# Minibinder variants against a fungal glutathione transferase

One helical tyrosine stood out on the target, a glutathione transferase from Botryobasidium botryosum FD-172 SS1. Side chains from the first, second and third helices of a 94-residue minibinder gathered around it, within a site that mixed nonpolar patches with charged groups.

Target sequence: MILQIHGVPTSTATRRVAVVAKELGLPYEVVPVDMMAGEHKSEKYLKEKHPFGRIPILFDGDFRVVESRAIARYLAAKNPEKGAKLAPPPSDPQAYARFEEAASLEYCDFDATTGKIGFELLVKKYRNLGAPNEAIVAQGYEDLKTKMAAYDSILAERRFLAGDNITLADLFHLPNGYALEQHLGTDWASYGPNVGRWWKEISALESWQAVKDGA

Starting binder sequence: SGESGEDYYDNFELFDFIKKLFMKLEKEFIENGEEEDDVKEIKKYYKKVDKHLNGKLDISDSDLYDEGYKIFMKLKKKIKDKPLKEELSKFFPD

Modelled complex:
């Protein structure tokens, strides 16, 4: 059975799953969710597919899992030949801990900060919700600067966030990092030479190039 | 909010990519000497998308998408750039 990713090709979270599938060499089908018609908010969708009304959803036959970062871990765990490098298993507790450390930095620091900036500067304009809150934007960029300085220090000692080898934690940055680059003109190298090297390396992956404009 | 694929970001990204693809389509049609009326329709549409992305047009996402769908389906057989045609087909599936 082919993997089914229920989502929208341009969704940041859908592309996060897609880049992981590409890195693992896994074929998949994107099954469209009609978000424009509100399918994701319907009673049927909430009951049968996603209780929070979100995308993406992975179906692997009868097995359903939601949350792009959890889906990625499932795919890596199920495909250990390539997946054990991308998501070190608990049987290697130090590699596992380093991977989960990096993944937490992505979710708690990178995703949260880039999302705050994107809401004020892109979403508010798109949805005509008023001017950006200047204090929130200024704080968002100060946070990003502080956090990317910490990233640069980590990356001075590690080729990737979890060590010498790329992991899912690095891949998780790609959709939001690309969005800021494309829509806000963010130059990731301006935050430090190691961040710049790292971003150039992960954003150049064939897996990402294949899905950056549509899962 | 990270896993929600926030509705705002997803539709914004969709229309931004649609705009870019129609700009590429205009360029192809001009270079290939396609009908002036087709070139004008492509340009008018992606300018309309640009206004929508900047909050300057009172149109629903659904109506704007449907306009693009109709234009793509009308012009689909004239598109000679296969990668571009495949990209547009991702956003306007049968």
């Amino acid at each position: 059975m082919i993997l089914q990713i229920h989502g929208v090709p341009t969704s940041t979270a859908t592309r996060r799953v897609a880049v992981v599938a590409k890195e693992l060499g896994l074929p998949y089908e994107v099954v469209p969710v009609d978000m424009m018609a509100g399918e994701h908010k319907s009673e049927k969708y909430l009951k049968e597919k996603h209780p929070f009304g979100r995308i993406p959803i992975l179906f692997d036959g009868d097995f359903r899992v939601v949350e792009s970062r959890a889906i990625a871990r499932y795919l890596a765990a199920k495909n250990p030949e390539k997946g054990a490098k991308l998501a070190p298993p608990p049987s290697d507790p130090q590699a596992y801990a380093r991977f989960e450390e990096a993944a937490s930095l992505e979710y708690c620091d990178f995703d949260a900060t880039t999302g705050k900036i994107g809401f004020e500067l892109l979403v508010k304009k798109y949805r005509n919700l008023g001017a950006p809150n200047e204090a929130i934007v200024a704080q968002g960029y100060e946070d990003l600067k502080t956090k990317m300085a910490a990233y640069d220090s980590i990356l001075a000692e590690r080729r990737f966030l979890a060590g010498d080898n790329i992991t899912l934690a690095d891949l998780f940055h790609l959709p939001n990092g690309y969005a800021l680059e494309q829509h806000l003109g963010t130059d990731w190298a301006s935050y430090g030479p190691n961040v710049g090297r790292w971003w150039k390396e992960i954003s150049a992956l064939e897996s990402w190039q294949a899905v950056k404009d549509g899962a | 909010s990270g896993e929600s694929g926030e509705d705002y970001y997803d539709n914004f990204e969709l229309f931004d990519f649609i705009k870019k693809l129609f700009m590429k389509l205009e360029k192809e049609f001009i270079e290939n000497g396609e009908e002036e009326d087709d070139v004008k329709e492509i340009k008018k549409y992606y300018k309309k998308v640009d206004k929508h992305l900047n909050g300057k047009l009172d149109i629903s996402d659904s109506d704007l998408y449907d306009e693009g769908y109709k234009i793509f389906m009308k012009l689909k057989k004239k598109i000679k750039d296969k990668p571009l045609k495949e990209e547009l087909s991702k956003f306007f599936p049968d």

All structures and outcomes here were computed, and none was tested at the bench. Each step mutated the template, meaning the best binder so far, beginning with the starting design.

## 1. E3D

The binder's E3, in the N-terminal loop, lay against the target's E67, hydrogen-bonded to S68 and formed a salt bridge with R69. Edited by E3D, the binder was predicted to bind about as strongly, and the template stayed. The shorter acid kept the bonds to the target's S68 and paired with R16 instead, so one salt bridge probably stood in for the other.

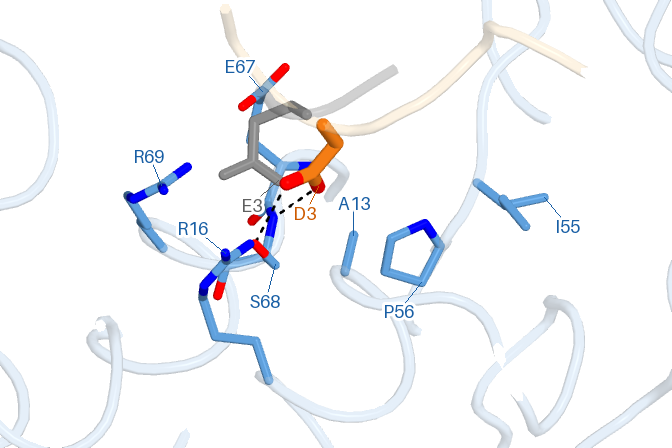
E3D near the target's R16, E67, S68 and R69, with the old side chain gray, the new one orange and target residues blue. In every panel, a dashed line is a polar contact in that particular model; the text counts only contacts that most of the models share.

## 2. E3K

E3K reversed the charge of the same glutamate, the partner of the target's S68 and R69. If I had to sum up the prediction in a word, it would be neutral, and the template was unchanged. Lysine found no lasting contact, which suggested that this loop's polar network contributed little overall.

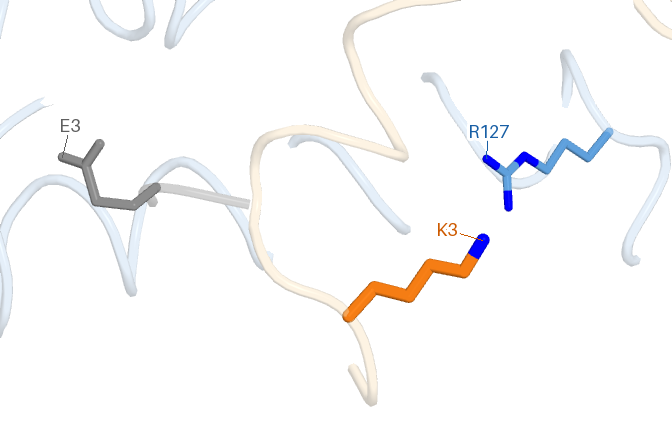
E3K and the target's R127, with the old binder superposed on the new pose.

## 3. S4N

S4N enlarged a loop serine that rested on the target's R54. With it, the binder was expected to bind much as before, and the mutation was not kept. Asparagine only grazed R54, while the binder's E3 gained a backbone hydrogen bond to that arginine and contact with the target's A13 and P56. These shifts may have offset one another.

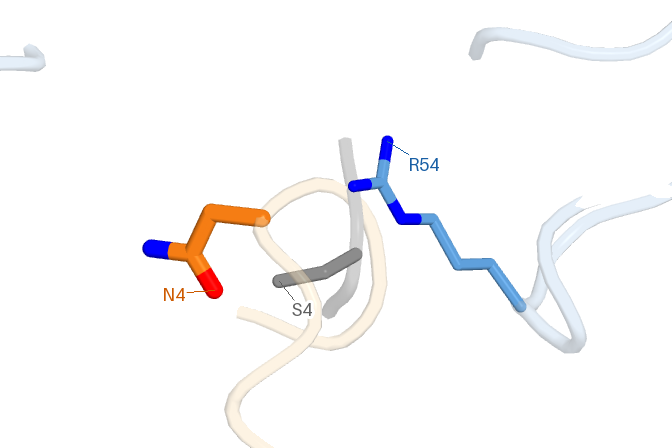
S4N beside the target's R54.

## 4. G2Y/N54A

The binder's loop residue G2 had skimmed the target's A13, R16 and D111, and its N54, in helix 2, had hydrogen-bonded to the target's K125. Bearing G2Y/N54A, the binder was predicted to bind less strongly, so the template stood. No reliable pose emerged. Either the added bulk or the lost hydrogen bond could have been responsible.

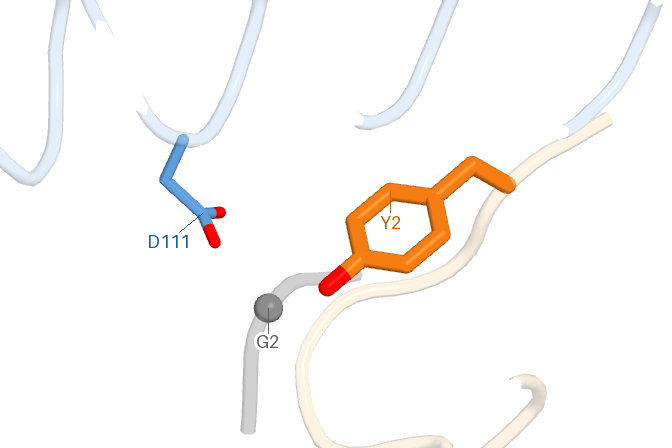
G2Y near the target's D111, with the variant superposed on the earlier design's pose.

## 5. F12W

The binder's F12, in helix 1, nestled against the target's L122, Y126 and H183. Once edited by F12W, the binder had weaker predicted binding, and phenylalanine stayed. The variant could not be placed with confidence, but the larger indole plausibly fitted this space poorly.

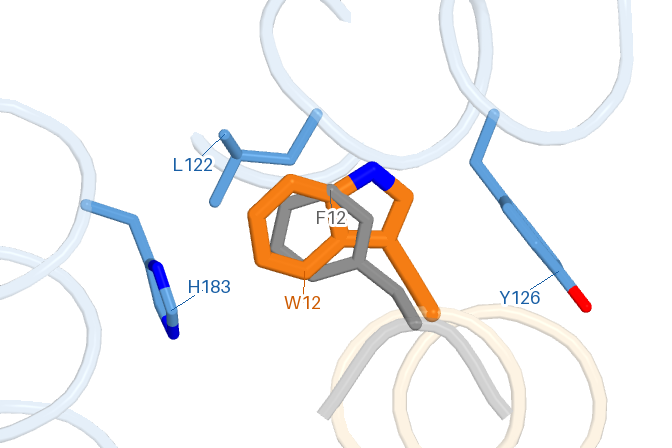
F12W among the target's L122, Y126 and H183.

## 6. G55P

G55P replaced a glycine just after helix 2 that brushed the target's K125, Y126 and N128. In brief, the prediction was far worse, and the template kept glycine. The pose was uncertain. Proline restricts the backbone and lacks an amide hydrogen, so it may have disrupted the turn the binder made beside these residues.

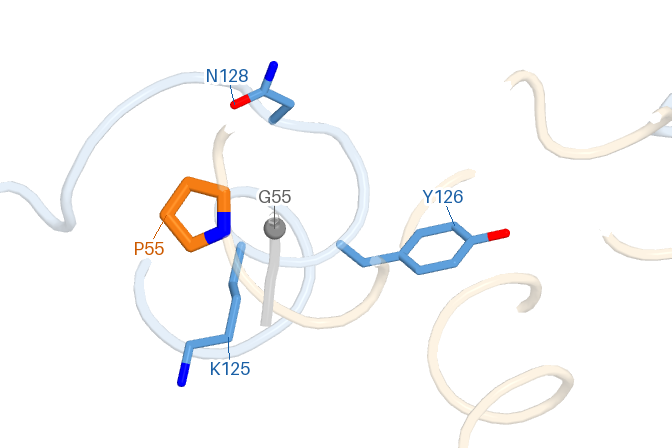
G55P beside the target's K125, Y126 and N128.

## 7. F17E/D61V

The binder's F17, in helix 1, lay on the target's T10 and D213. Its D61, in helix 3, hydrogen-bonded to the target's Y126 and formed a salt bridge with R127. With F17E/D61V, the binder was expected to bind far less avidly, and both mutations were dropped. There was no dependable pose to inspect. Glutamate might have repelled the target's D213, and valine could not supply aspartate's polar bonds, but the two effects could not be separated.

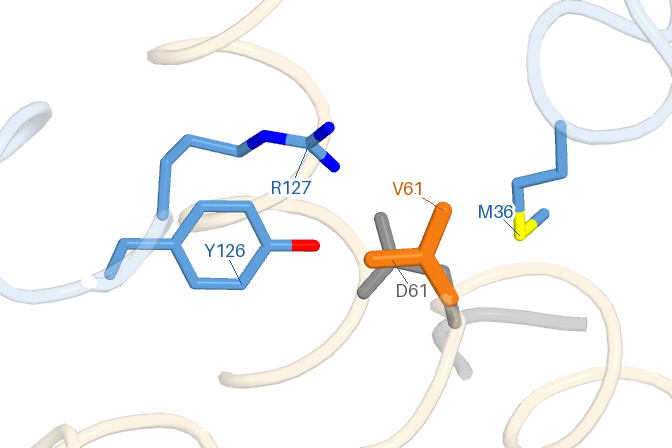
D61V near the target's M36, Y126 and R127.

## 8. Y9Q

The binder's Y9, in helix 1, leaned on the target's L122 and V123. Bearing Y9Q, the binder had roughly unchanged computed affinity, and the template remained. Glutamine scarcely reached the target's T12 and V123. Contacts with the target's S68 and M36 loosened elsewhere, but the binder's D7 met the target's M35, and new hydrogen bonds reached the target's S11 and T10, perhaps compensating.

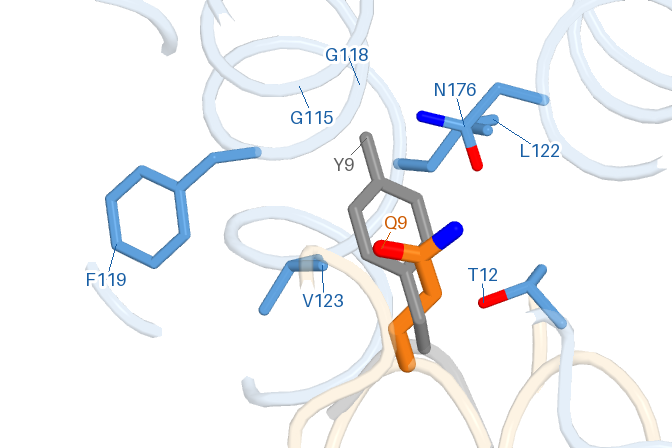
Y9Q with target residues including T12, F119, L122 and V123.

## 9. D7H/H52M

The binder's D7, in helix 1, lightly touched the target's R127, and its H52, in helix 2, rested on the target's Y126. Edited by D7H/H52M, the binder was predicted to bind less strongly, and the pair was set aside. Without a trustworthy pose, it was unclear whether losing the acid or the histidine ring had mattered more.

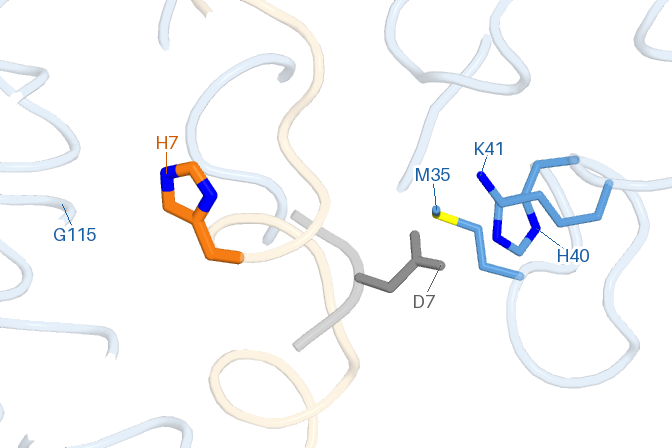
D7H near the target's M35, H40 and K41, with the variant overlaid on the earlier design's pose.

## 10. Y8A

Y8A cut back a helix 1 tyrosine that pressed against the target's F119, V123 and R127. My summary of the prediction was far better, and this variant became the template. Alanine touched only R127. The lost contacts did not themselves explain the gain, though the ring may have crowded the target's helix and kept the binder from seating comfortably.

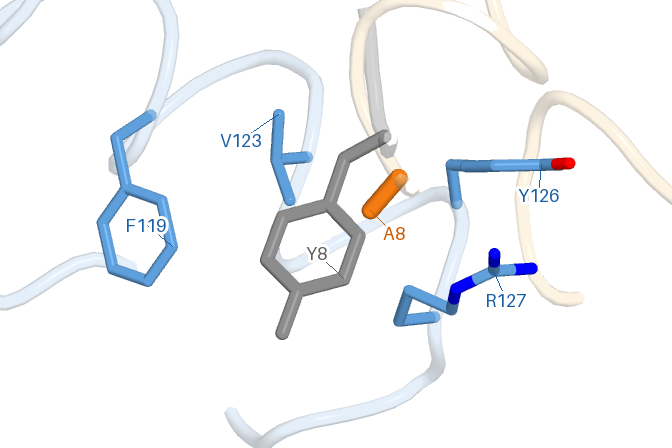
Y8A beside the target's F119, V123, Y126 and R127.

## 11. E13L

The binder's E13, in helix 1, formed a salt bridge with the target's R15 and a hydrogen bond to H183. With E13L, the modelled binder seemed likely to bind much as before, so glutamate stayed. Leucine lay against H183, while the binder's D7 and F15 gained contact with the target's H40 and Y126, respectively. Packing may have made up for the lost polar bonds.

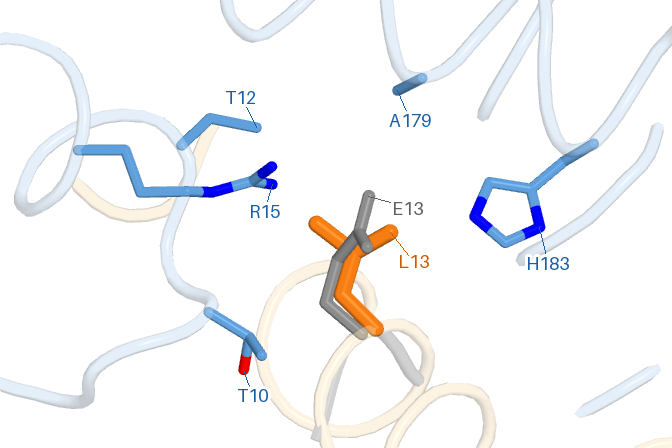
E13L near the target's T12, R15, A179 and H183.

## 12. D7L

In the current template, the binder's D7 hydrogen-bonded to the target's H40. Bearing D7L, the binder was predicted to bind far less strongly, and the mutation was discarded. Leucine still touched the target's M35 and H40, but its side chain could not accept a hydrogen bond. This spot apparently favored aspartate's polar chemistry over a hydrocarbon of similar shape.

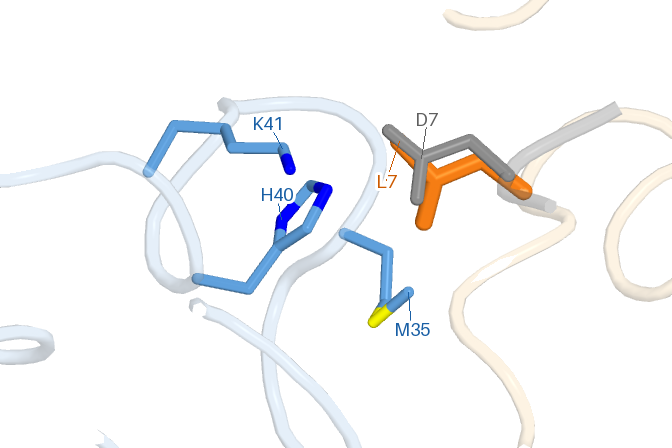
D7L beside the target's M35, H40 and K41.

## 13. F17T

F17T put a small polar residue in place of the ring lying on the target's T10 and D213. So edited, the binder was predicted to bind about as strongly, and the template did not change. Threonine held on to T10 alone, suggesting that the ring was dispensable.

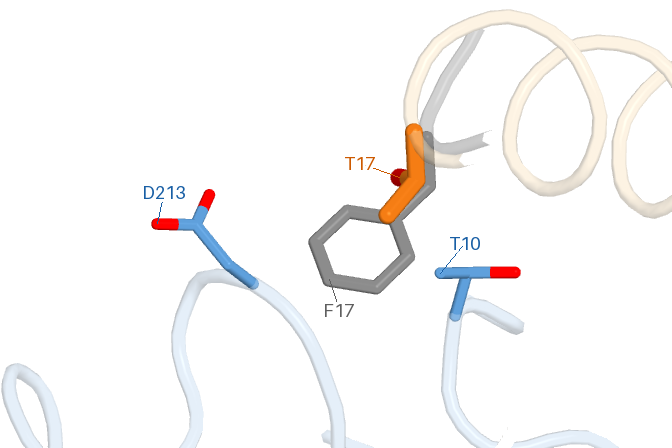
F17T near the target's T10 and D213.

## 14. D16A/F91L

The binder's D16, in helix 1, sat against the target's H183, and its F91, in helix 4, against the target's T10. In a word, the prediction for D16A/F91L was better, and both mutations joined Y8A in the template. Alanine hardly reached H183, and leucine stayed on T10. The binder's D10 and K20 gained hydrogen bonds to the target's S11 and Y178, although its L53 left the target's Y126. Smaller side chains may have let helix 1 settle, but neither mutation could be credited alone.

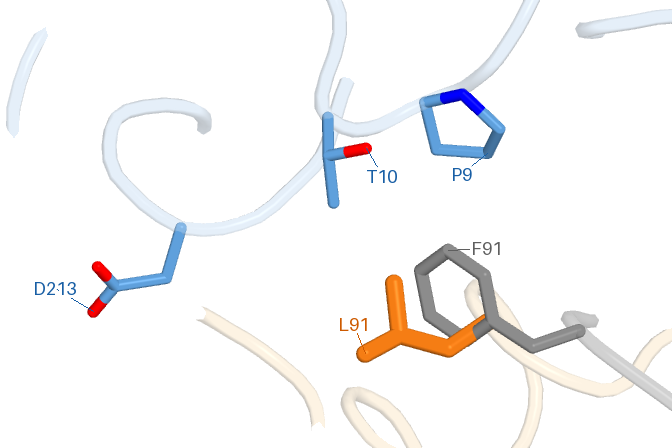
F91L near the target's P9, T10 and D213.

## 15. P83K

The binder's P83, in helix 4, had no persistent contact with the target. With P83K, the binder was expected to bind about as avidly, and the template stood. Lysine also found no steady partner, consistent with a position away from the interface.

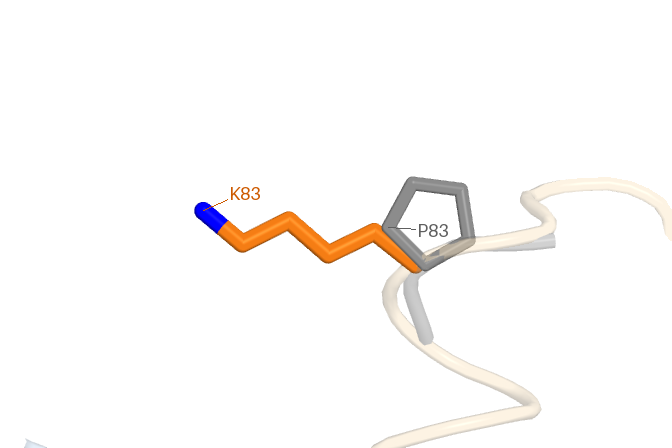
P83K, with no target residue near enough to be drawn.

## 16. F17T

In the template carrying Y8A/D16A/F91L, the binder's F17 touched the target's R15 and Y178 as well as T10 and D213. Bearing F17T, this binder was predicted to bind more strongly, and it became the template. Threonine retained T10 and D213. The binder's K20 now met the target's D213, its K90 hydrogen-bonded to the backbone of the target's A210, and its L91 left the target's T10. The same mutation had been neutral in step 13, so the ring may have become an obstacle only in its more crowded setting after D16A/F91L.

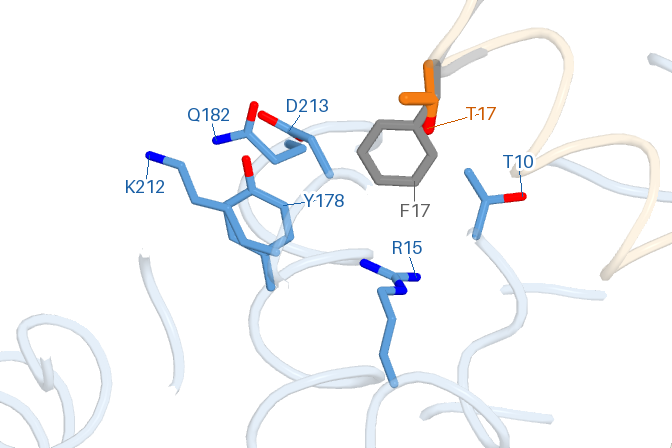
F17T among the target's T10, R15, Y178 and D213.

## 17. E13L

The binder's E13 still bonded to the target's R15 and H183. Edited by E13L, this template was predicted to bind about as strongly, and glutamate was retained. This time leucine only skirted the target's T10, T12, R15, A179 and H183. With so little replacement packing, the salt bridge appeared to offer little net benefit.

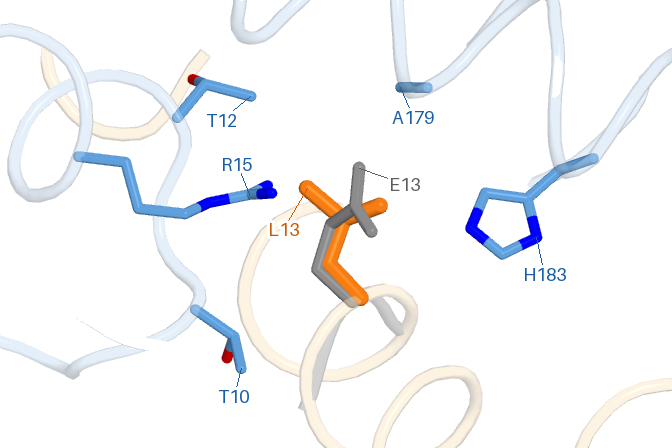
E13L near the target's T10, T12, R15, A179 and H183.

## 18. F12V/E13R

F12V/E13R shrank the ring that met the target's L122, Y126 and H183, and reversed the charge facing the target's R15. Summed up briefly, the prediction was far worse, and the template stayed. Valine reached only Y126, arginine put a positive charge near R15, and the binder's D7 lost the target's M35. Poorer packing and repulsion were both plausible causes, and neither was isolated.

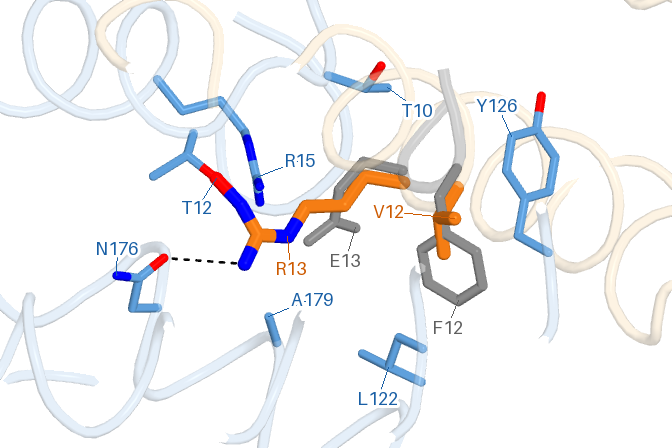
F12V/E13R with target residues including R15, L122 and Y126.

## The resulting design

The best design came from step 16 and carried Y8A/D16A/F17T/F91L. It was predicted to be far better than the start, with a confidently modelled interface.

Final binder sequence: SGESGEDAYDNFELFATIKKLFMKLEKEFIENGEEEDDVKEIKKYYKKVDKHLNGKLDISDSDLYDEGYKIFMKLKKKIKDKPLKEELSKLFPD

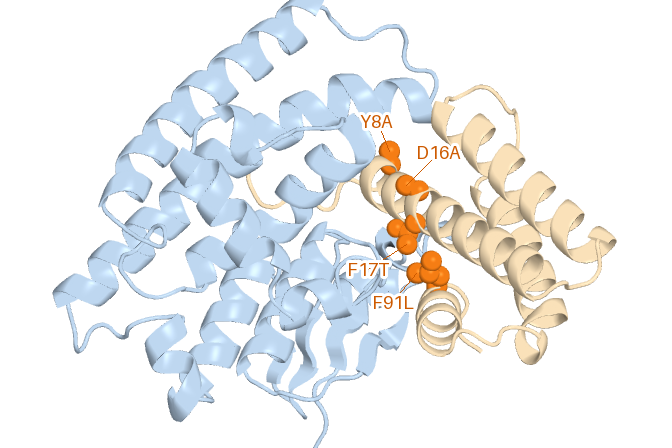
The whole final complex, with the target pale blue, the binder pale orange and side chains that differ from the start as orange spheres.

## What the target wanted

The predictions favored an interface carried by the binder's helix 1, with support from helices 2 and 3 around the target's Y126. The clearest preferences in the binder were aspartate at 7 facing the target's H40, a small alanine at 8 beside the target's R127, phenylalanine at 12 against the target's L122, Y126 and H183, and glycine at 55, whose backbone hydrogen-bonded to that of the target's K125 in the final model. The binder's H52, N54 and D61 looked worth keeping, although each was changed only in a pair.

Smaller residues at binder positions 16 and 91 were favored together, and threonine at 17 helped once they were present. Positions 3, 4, 9, 13 and 83 tolerated the single mutations tried, even where a salt bridge was lost.

The predictions argued against leucine at 7, a bulky ring at 8, tryptophan at 12 and proline at 55. Less directly, the paired mutations cautioned against underfilling position 12 and against placing like charges near the target's R15 or D213.